# Reading a Helical Surface: A Nanobody Against JO146_09160

The binder covers a largely greasy surface of its target, formed by two helical stretches and the chain's C-terminal end, with polar side chains along its edges. The target is the nucleoid-associated protein JO146_09160, and the sequence used here may be only one domain of it. Proteins of this kind bind bacterial DNA and help to organize it.

The binder is a nanobody, a single antibody domain that makes contact mostly through three loops, CDR1, CDR2 and CDR3. Both chains are numbered sequentially from their first residue, not by an antibody scheme.

Target sequence: MMNQAHLLAQFKKMQAEMQKAQEELANTVVSGTAAGGAVTVEVTCDQRVKRVHIGKDAVDPDDVETLEDLITVAVNDALGKANEASQKRMGSVTGGMKLPGLM

Starting nanobody: EVQLVESGGGLVQPGGSLRLSCAASGYTSNILNTGWYRQAPGKGREFVAAILRSGTTLYADSVKGRFTISRDNSKNTVYLQMNSLRAEDTAVYYCAATVPRPYMRLYWGQGTQVTVSS

In the starting model, the binder's Leu58 and Phe47 sit against the target's Leu7, Leu8 and Phe11. Tyr103 of the binder lies on the target's Ser86, Gln87 and Met90, while Leu52 reaches target Phe11 and Leu102. Thr98, Leu106 and Trp108 of the binder hydrogen-bond to target glutamines.

Every structure and every effect on binding described here comes from a prediction model's assessment of the interface; nothing was measured. Each variant is built on the baseline, the best design so far.

## T57D, L58T and Y59F

This variant makes three neighboring swaps in CDR2: T57D, L58T and Y59F. Computed binding goes down, and the baseline stays as it is. In the baseline, Leu58 nestles among the target's Leu7, Leu8 and Phe11, while Thr57 and Tyr59 only graze Gln4 and Leu8. The model finds no reliable placement for the new side chains. A likely factor is that threonine is smaller and more polar than leucine, so it suits this greasy patch less well, but the three swaps are not separated.

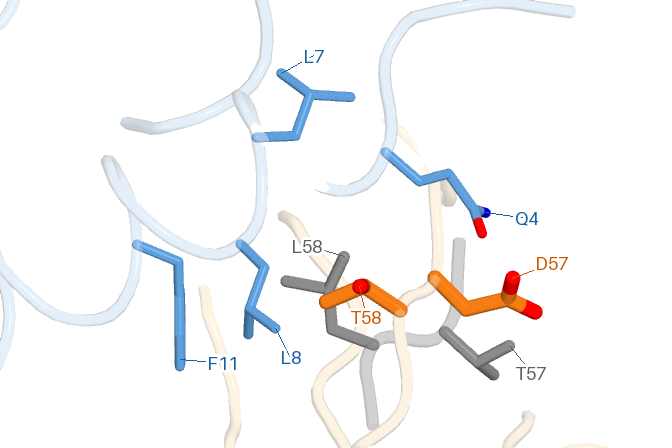
L58T and T57D near target residues Gln4, Leu7, Leu8 and Phe11, with the old side chains in gray, the new ones in orange and the target in blue. The close-ups each come from a single predicted structure, whose polar contacts are dashed; the description keeps to bonds found in a majority of the models.

## L32I, L52Q and Y103M

Here one swap falls in each loop: L32I in CDR1, L52Q in CDR2 and Y103M in CDR3. Predicted affinity decreases sharply, so the baseline is kept. Before the change, Leu32 touches the target's Met103, Leu52 rests on Phe11 and Leu102, and Tyr103 covers Ser86, Gln87 and Met90. Afterward, none of these positions has a dependable modelled contact. Glutamine's polar side chain probably fits poorly between Phe11 and Leu102, though the loss cannot be pinned on any one swap.

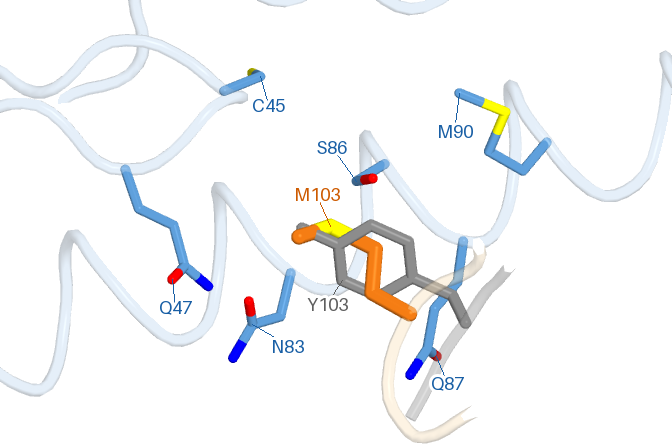
Y103M near target residues Cys45, Gln47, Asn83, Ser86, Gln87 and Met90.

## P102Q and Y103F

Two adjacent CDR3 residues change together, P102Q and Y103F. The modelled interface deteriorates badly, and the baseline stands. Pro102 had made only a glancing contact with the target's Gln87, next to the broader contact that Tyr103 makes with Ser86, Gln87 and Met90. The model is not sure where the new pair sits, so the contacts give no explanation for the drop.

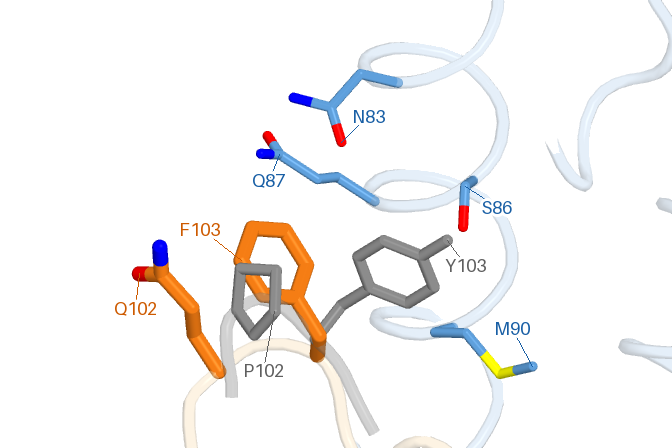
Y103F and P102Q near target residues Asn83, Ser86, Gln87 and Met90.

## Y103F

This variant carries Y103F alone. Computed binding is essentially unchanged, and the baseline remains in place. Phe103 still lies on the target's Ser86 and Gln87 but loses Met90, while the binder's Met104 picks up Met103. The swap removes only a hydroxyl, and the baseline shows no hydrogen bond from Tyr103, so the aromatic ring probably does most of the work here. On this background, then, Y103F alone does not account for the sharp loss seen when it was paired with P102Q.

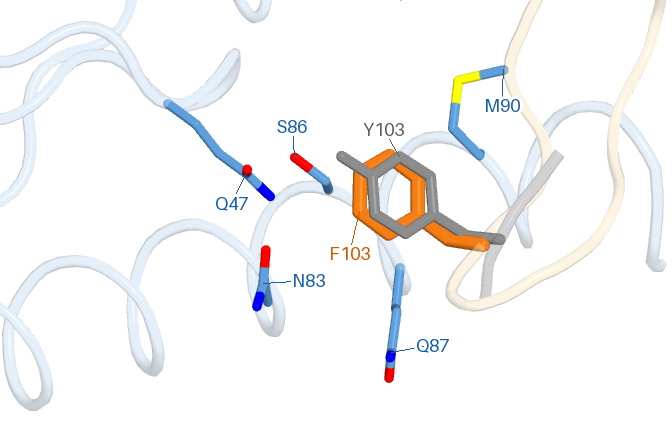
Y103F near target residues Gln47, Asn83, Ser86, Gln87 and Met90.

## N33A, P102T and Y103L

N33A in CDR1 joins P102T and Y103L in CDR3. The combination is predicted to diminish binding severely, and the baseline is retained. Asn33 had touched the target's Phe11, Pro102 had brushed Gln87, and Tyr103 had covered Ser86, Gln87 and Met90. No trustworthy arrangement emerges for the replacements. Leucine lacks the flat aromatic ring that both tyrosine and phenylalanine offer at 103, which may contribute, but the other two swaps cloud the picture.

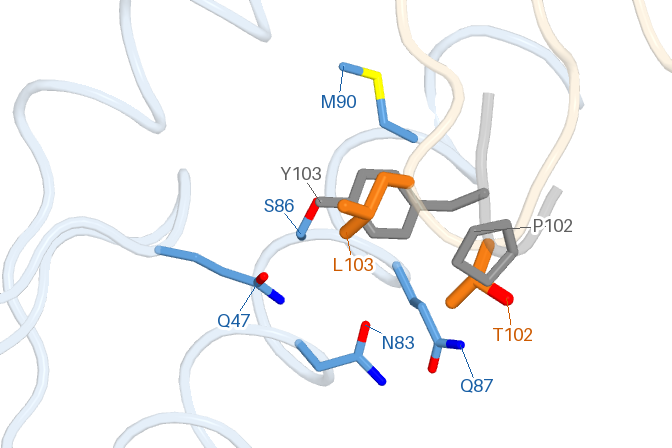
Y103L and P102T near target residues Gln47, Asn83, Ser86, Gln87 and Met90.

## N33S and S54D

N33S in CDR1 is paired with S54D in CDR2. The modelled interface improves, and this variant becomes the new baseline. Ser33 keeps the contact with the target's Phe11 that Asn33 had made. Asp54 now rests against Gly101, where Ser54 had no steady contact, although Leu32 gives up Met103. The new contact at Gly101 is the clearest visible gain, but the pair was changed together, so the credit cannot be divided.

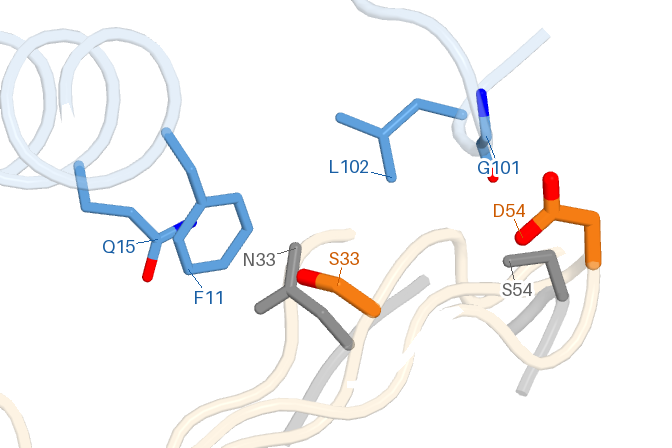
N33S and S54D near target residues Phe11, Gln15, Gly101 and Leu102.

## L32R and T57A

This variant places L32R in CDR1 and T57A in CDR2. Predicted affinity decreases greatly, and the baseline does not move. The contacts hardly hint at it: Arg32 lies against the target's Leu102 just as Leu32 did, and Ala57 grazes Gln4 as Thr57 did. The one recorded loss is Tyr103's contact with Ser86, which seems too little to explain so large a drop.

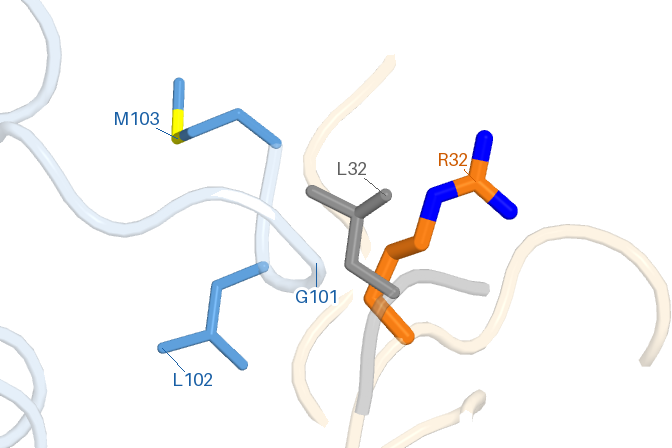
L32R near target residues Gly101, Leu102 and Met103.

## L32R, T57A and P100Y

The same two swaps, L32R and T57A, return with P100Y added in CDR3. Computed binding goes up, and this variant becomes the new baseline. Set beside the previous variant, it isolates P100Y as the difference between a large loss and a gain on this background. Yet Tyr100 has no steady contact with the target itself. What changes is the binder's Arg53, whose side chain now hydrogen-bonds to the backbone of Met103 and lies against that residue, while its backbone bonds to that of Gly101. The effect of Tyr100 therefore looks indirect, and the contacts do not show how it arises.

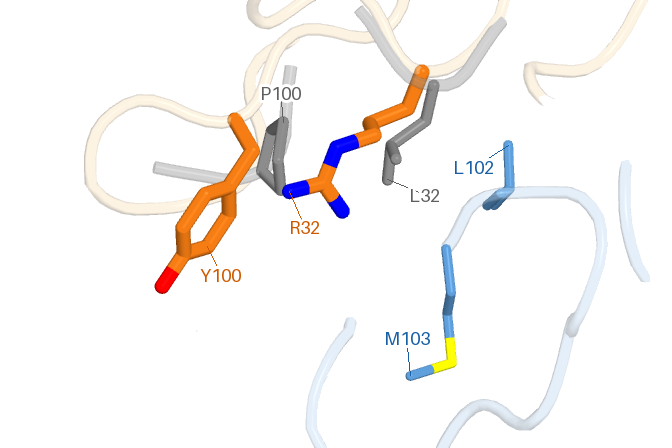
L32R and P100Y near target residues Leu102 and Met103.

## L106F

A single CDR3 swap, L106F, is tested next. It is predicted to diminish binding, so the baseline holds. Leu106 had touched the target's Gln15, Met18 and Gln19, with a backbone hydrogen bond to Gln22. Phe106 keeps that bond and both Gln15 and Gln19, but loses Met18. Elsewhere, Arg53 loses Leu102 and Met103, and Trp108 loses its hydrogen bond to Gln19. Phenylalanine's greater bulk may be hard to fit here without disturbing its neighbors.

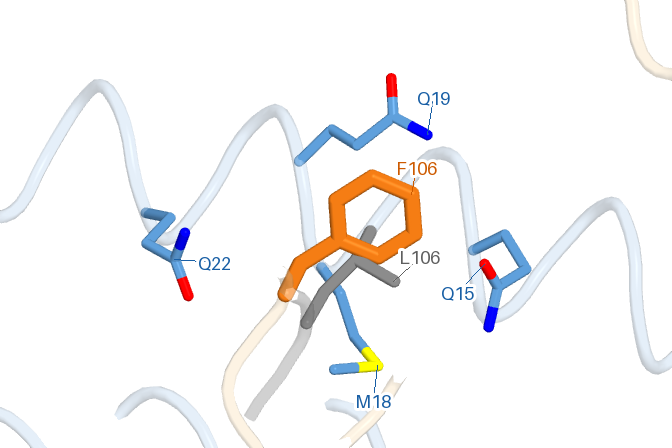
L106F near target residues Gln15, Met18, Gln19 and Gln22.

## R32Y, T98S and L106S

R32Y in CDR1 is combined with T98S and L106S in CDR3. The modelled interface deteriorates heavily, and the baseline is unchanged. Tyr32 reaches Met14, Leu99, Gly101 and Leu102 of the target and hydrogen-bonds to the backbone of Pro100. Ser98 keeps Thr98's bond to Gln15 but drops Met18, Ser106 retains only a faint contact with Met18, and Arg53 loses its backbone bond to Gly101. Small, polar Ser106 probably cannot replace leucine's greasy contact, but the damage is shared among swaps that were not tested apart.

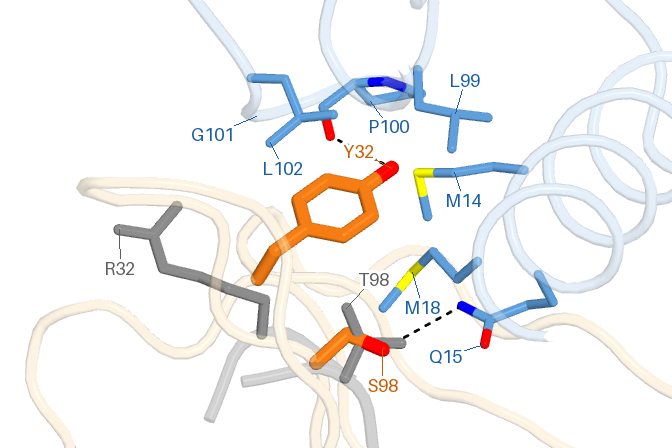
R32Y and T98S near target residues Met14, Gln15, Met18, Leu99, Pro100, Gly101 and Leu102.

## D54H, Y103S and M104L

D54H changes CDR2, while Y103S and M104L change CDR3. Computed binding goes down steeply, leaving the baseline as it was. Asp54 had held the target's Gly101, partly through a backbone-to-backbone hydrogen bond. Tyr103 had covered Ser86, Gln87 and Met90, and Met104 had touched Thr94 and Leu102. The model cannot place the replacements with any certainty. Serine has no aromatic surface to offer at 103, a plausible part of the loss, though not one that this combination isolates.

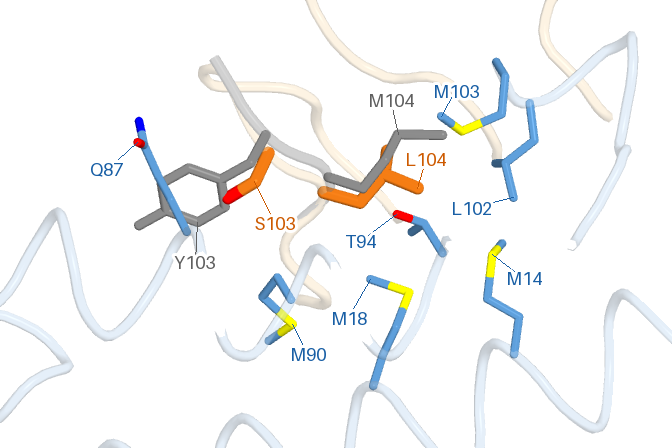
M104L and Y103S near target residues Met14, Met18, Gln87, Met90, Thr94, Leu102 and Met103.

## R32Y and L106A

R32Y appears again, now with L106A. Predicted affinity decreases markedly, and the baseline is kept. Tyr32 once more gathers contacts around the C-terminal end of the target, including Leu99, Pro100 and Leu102. Ala106, however, only skims Met18 and Gln22, and the backbone bond to Gln22 is gone. Arg53 also loses its bond to Gly101, and Tyr37 its bond to Gln15. Alanine is probably too small to fill leucine's place, and the new contacts of Tyr32 do not make up for the combined losses.

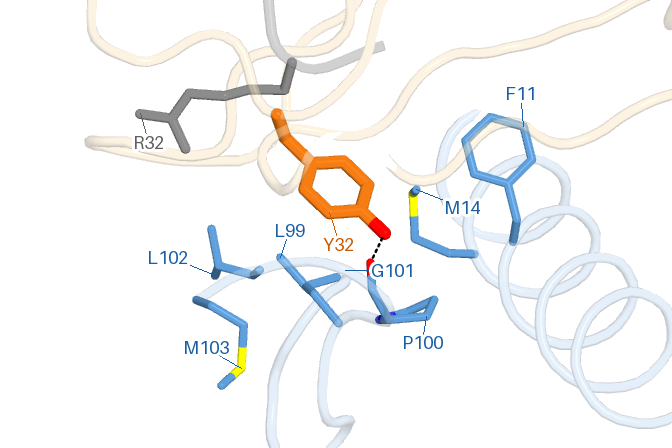
R32Y near target residues Phe11, Met14, Leu99, Pro100, Gly101, Leu102 and Met103.

## P102Q

Now P102Q is made by itself, on a baseline that has changed since it was last seen. The swap is predicted to boost binding, and the variant becomes the new baseline. Pro102 had merely grazed the target's Gln87, whereas Gln102 hydrogen-bonds to Asn83; Leu106 gives up Gln15. A polar side chain facing a polar partner is a sensible reason for the gain. The same swap accompanied a sharp loss earlier, alongside Y103F and on the starting design, so its value may depend on its surroundings.

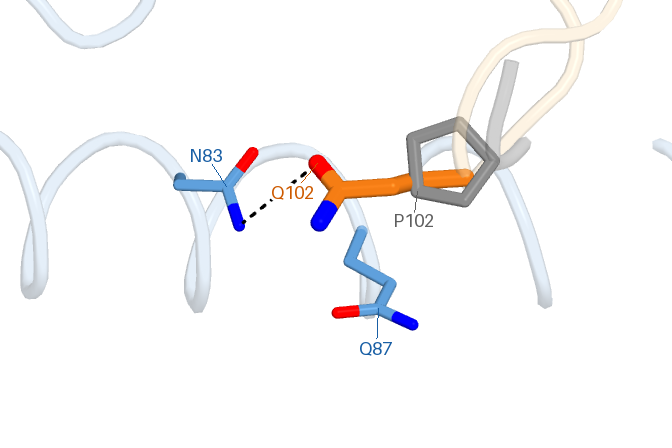
P102Q near target residues Asn83 and Gln87.

## S33N and D54S

This pair, S33N and D54S, restores the starting residues at both positions. The modelled interface deteriorates strongly, and the baseline stays. Asn33 keeps Phe11 and adds Leu102, but Ser54 only skims Gly101 and lacks Asp54's backbone hydrogen bond. Arg32 also loses its contacts with Leu102, including a bond to that residue's backbone. The weakened hold on the C-terminal end of the target probably matters, though the two swaps remain entangled.

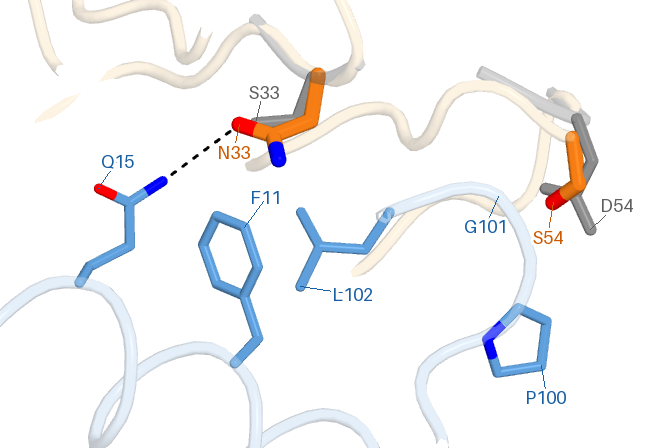
S33N and D54S near target residues Phe11, Gln15, Pro100, Gly101 and Leu102.

## D54F

D54F is tested alone. Computed binding goes down severely, so the baseline remains. Phe54 still lies against the target's Gly101, but the backbone hydrogen bond made by Asp54 is lost, and Arg53 no longer touches Leu102. A large aromatic side chain in place of a small acidic one probably upsets this stretch of CDR2. Contact with Gly101 is evidently not enough by itself.

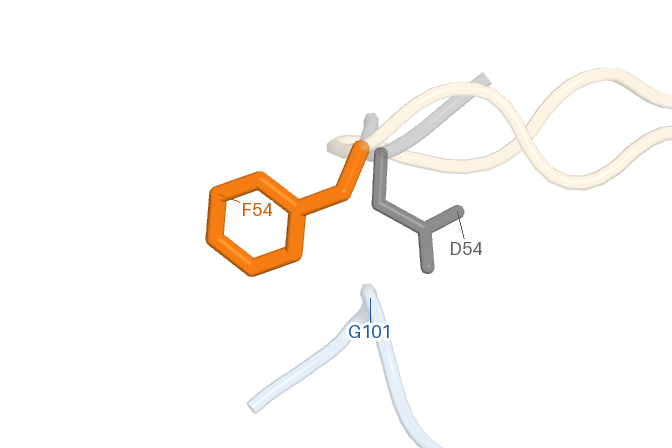
D54F near target residue Gly101.

## L58S, T98A and Y103F

L58S in CDR2 joins T98A and Y103F in CDR3. Predicted affinity decreases drastically, and the baseline is unaltered. Leu58 had filled the patch formed by Leu7, Leu8 and Phe11 on the target, and Thr98 had hydrogen-bonded to Gln15 while touching Met18. The modelled positions of the new residues are too uncertain to interpret. Alanine cannot make a side-chain hydrogen bond and serine is a poor match for a greasy patch, so either may contribute.

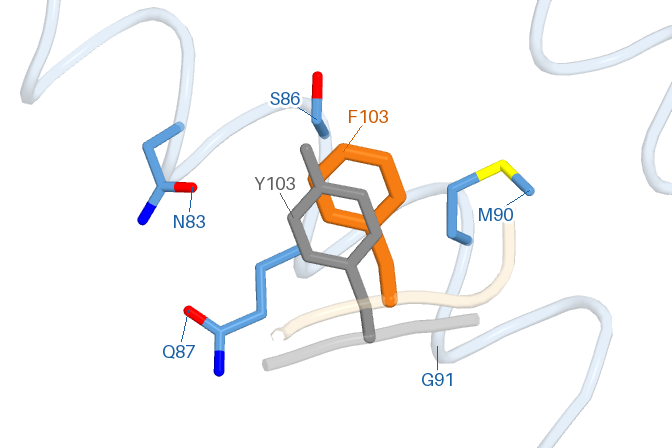
Y103F, laid onto the earlier design's pose, near target residues Asn83, Ser86, Gln87, Met90 and Gly91.

## R32S and L52G

R32S in CDR1 is joined by L52G in CDR2. The variant is predicted to diminish binding, and the baseline holds. Arg32 had bonded to the backbone of the target's Leu102; Ser32 touches Met103 instead. Leu52 had rested on Phe11 and Gly101, while Gly52 just grazes Gly101 and Leu102. Ser33 gains a bond to the backbone of Leu102, but Asp54 loses its own to Gly101. Glycine has no side chain to cover Phe11, a likely part of the deficit.

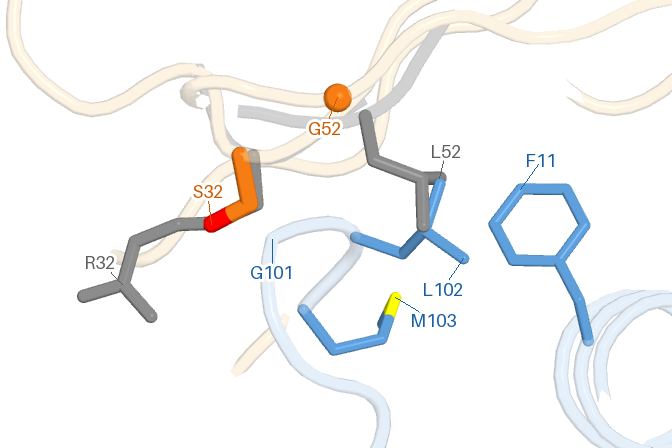
R32S and L52G near target residues Phe11, Gly101, Leu102 and Met103.

## The final design

The best design overall is the baseline set by P102Q. It carries L32R, N33S, S54D, T57A, P100Y and P102Q, and its predicted affinity is far higher than that of the starting nanobody. Whether it binds in reality is unknown.

Final nanobody: EVQLVESGGGLVQPGGSLRLSCAASGYTSNIRSTGWYRQAPGKGREFVAAILRDGTALYADSVKGRFTISRDNSKNTVYLQMNSLRAEDTAVYYCAATVYRQYMRLYWGQGTQVTVSS

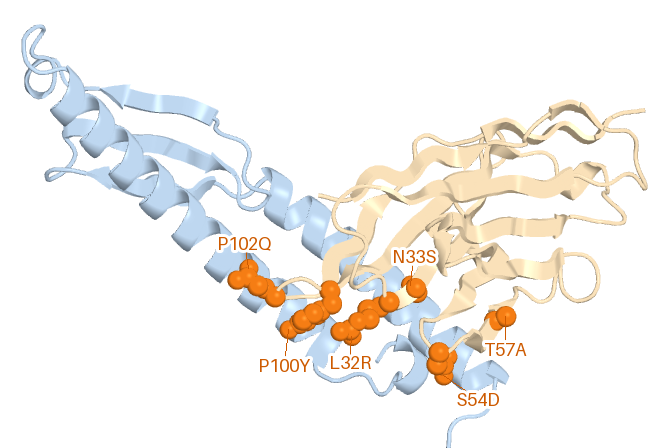
The whole final complex, with the target in pale blue, the binder in pale orange and the side chains that differ from the start as orange spheres.

## What this target wants from a binder

The predictions favor greasy side chains against the target's Leu7, Leu8 and Phe11. Leu58 and Leu52 fill that role, and the polar or smaller replacements tried there all sit in losing variants, though always in company. Leu106 suits the area around Met18 and Gln19: phenylalanine is worse on its own, and alanine and serine appear only in combinations that lose heavily.

At 103, an aromatic side chain looks best over Ser86 and Gln87. Phenylalanine alone matches tyrosine on the starting design, while methionine, leucine and serine occur only in losing combinations. Nearby, Gln102 offers a polar partner for Asn83, with a benefit that may depend on the rest of the binder. Thr98 is worth keeping for its bond to Gln15, though its replacements were never tested alone.

The C-terminal end of the target, from Gly101 to Met103, favors Asp54 with Arg53 and Arg32 beside it. Phenylalanine at 54 is clearly unfavorable. Arg32 comes with a caution: with T57A it loses badly until Tyr100 is added, so these residues are best treated as a set. Position 33 seems content with a small serine over Phe11.

What the predictions advise against is shrinking or polarizing the greasy contacts, adding bulk at 54 or 106, and trusting new contacts for their own sake. Tyr32 gains plenty of them in variants that still fall far behind.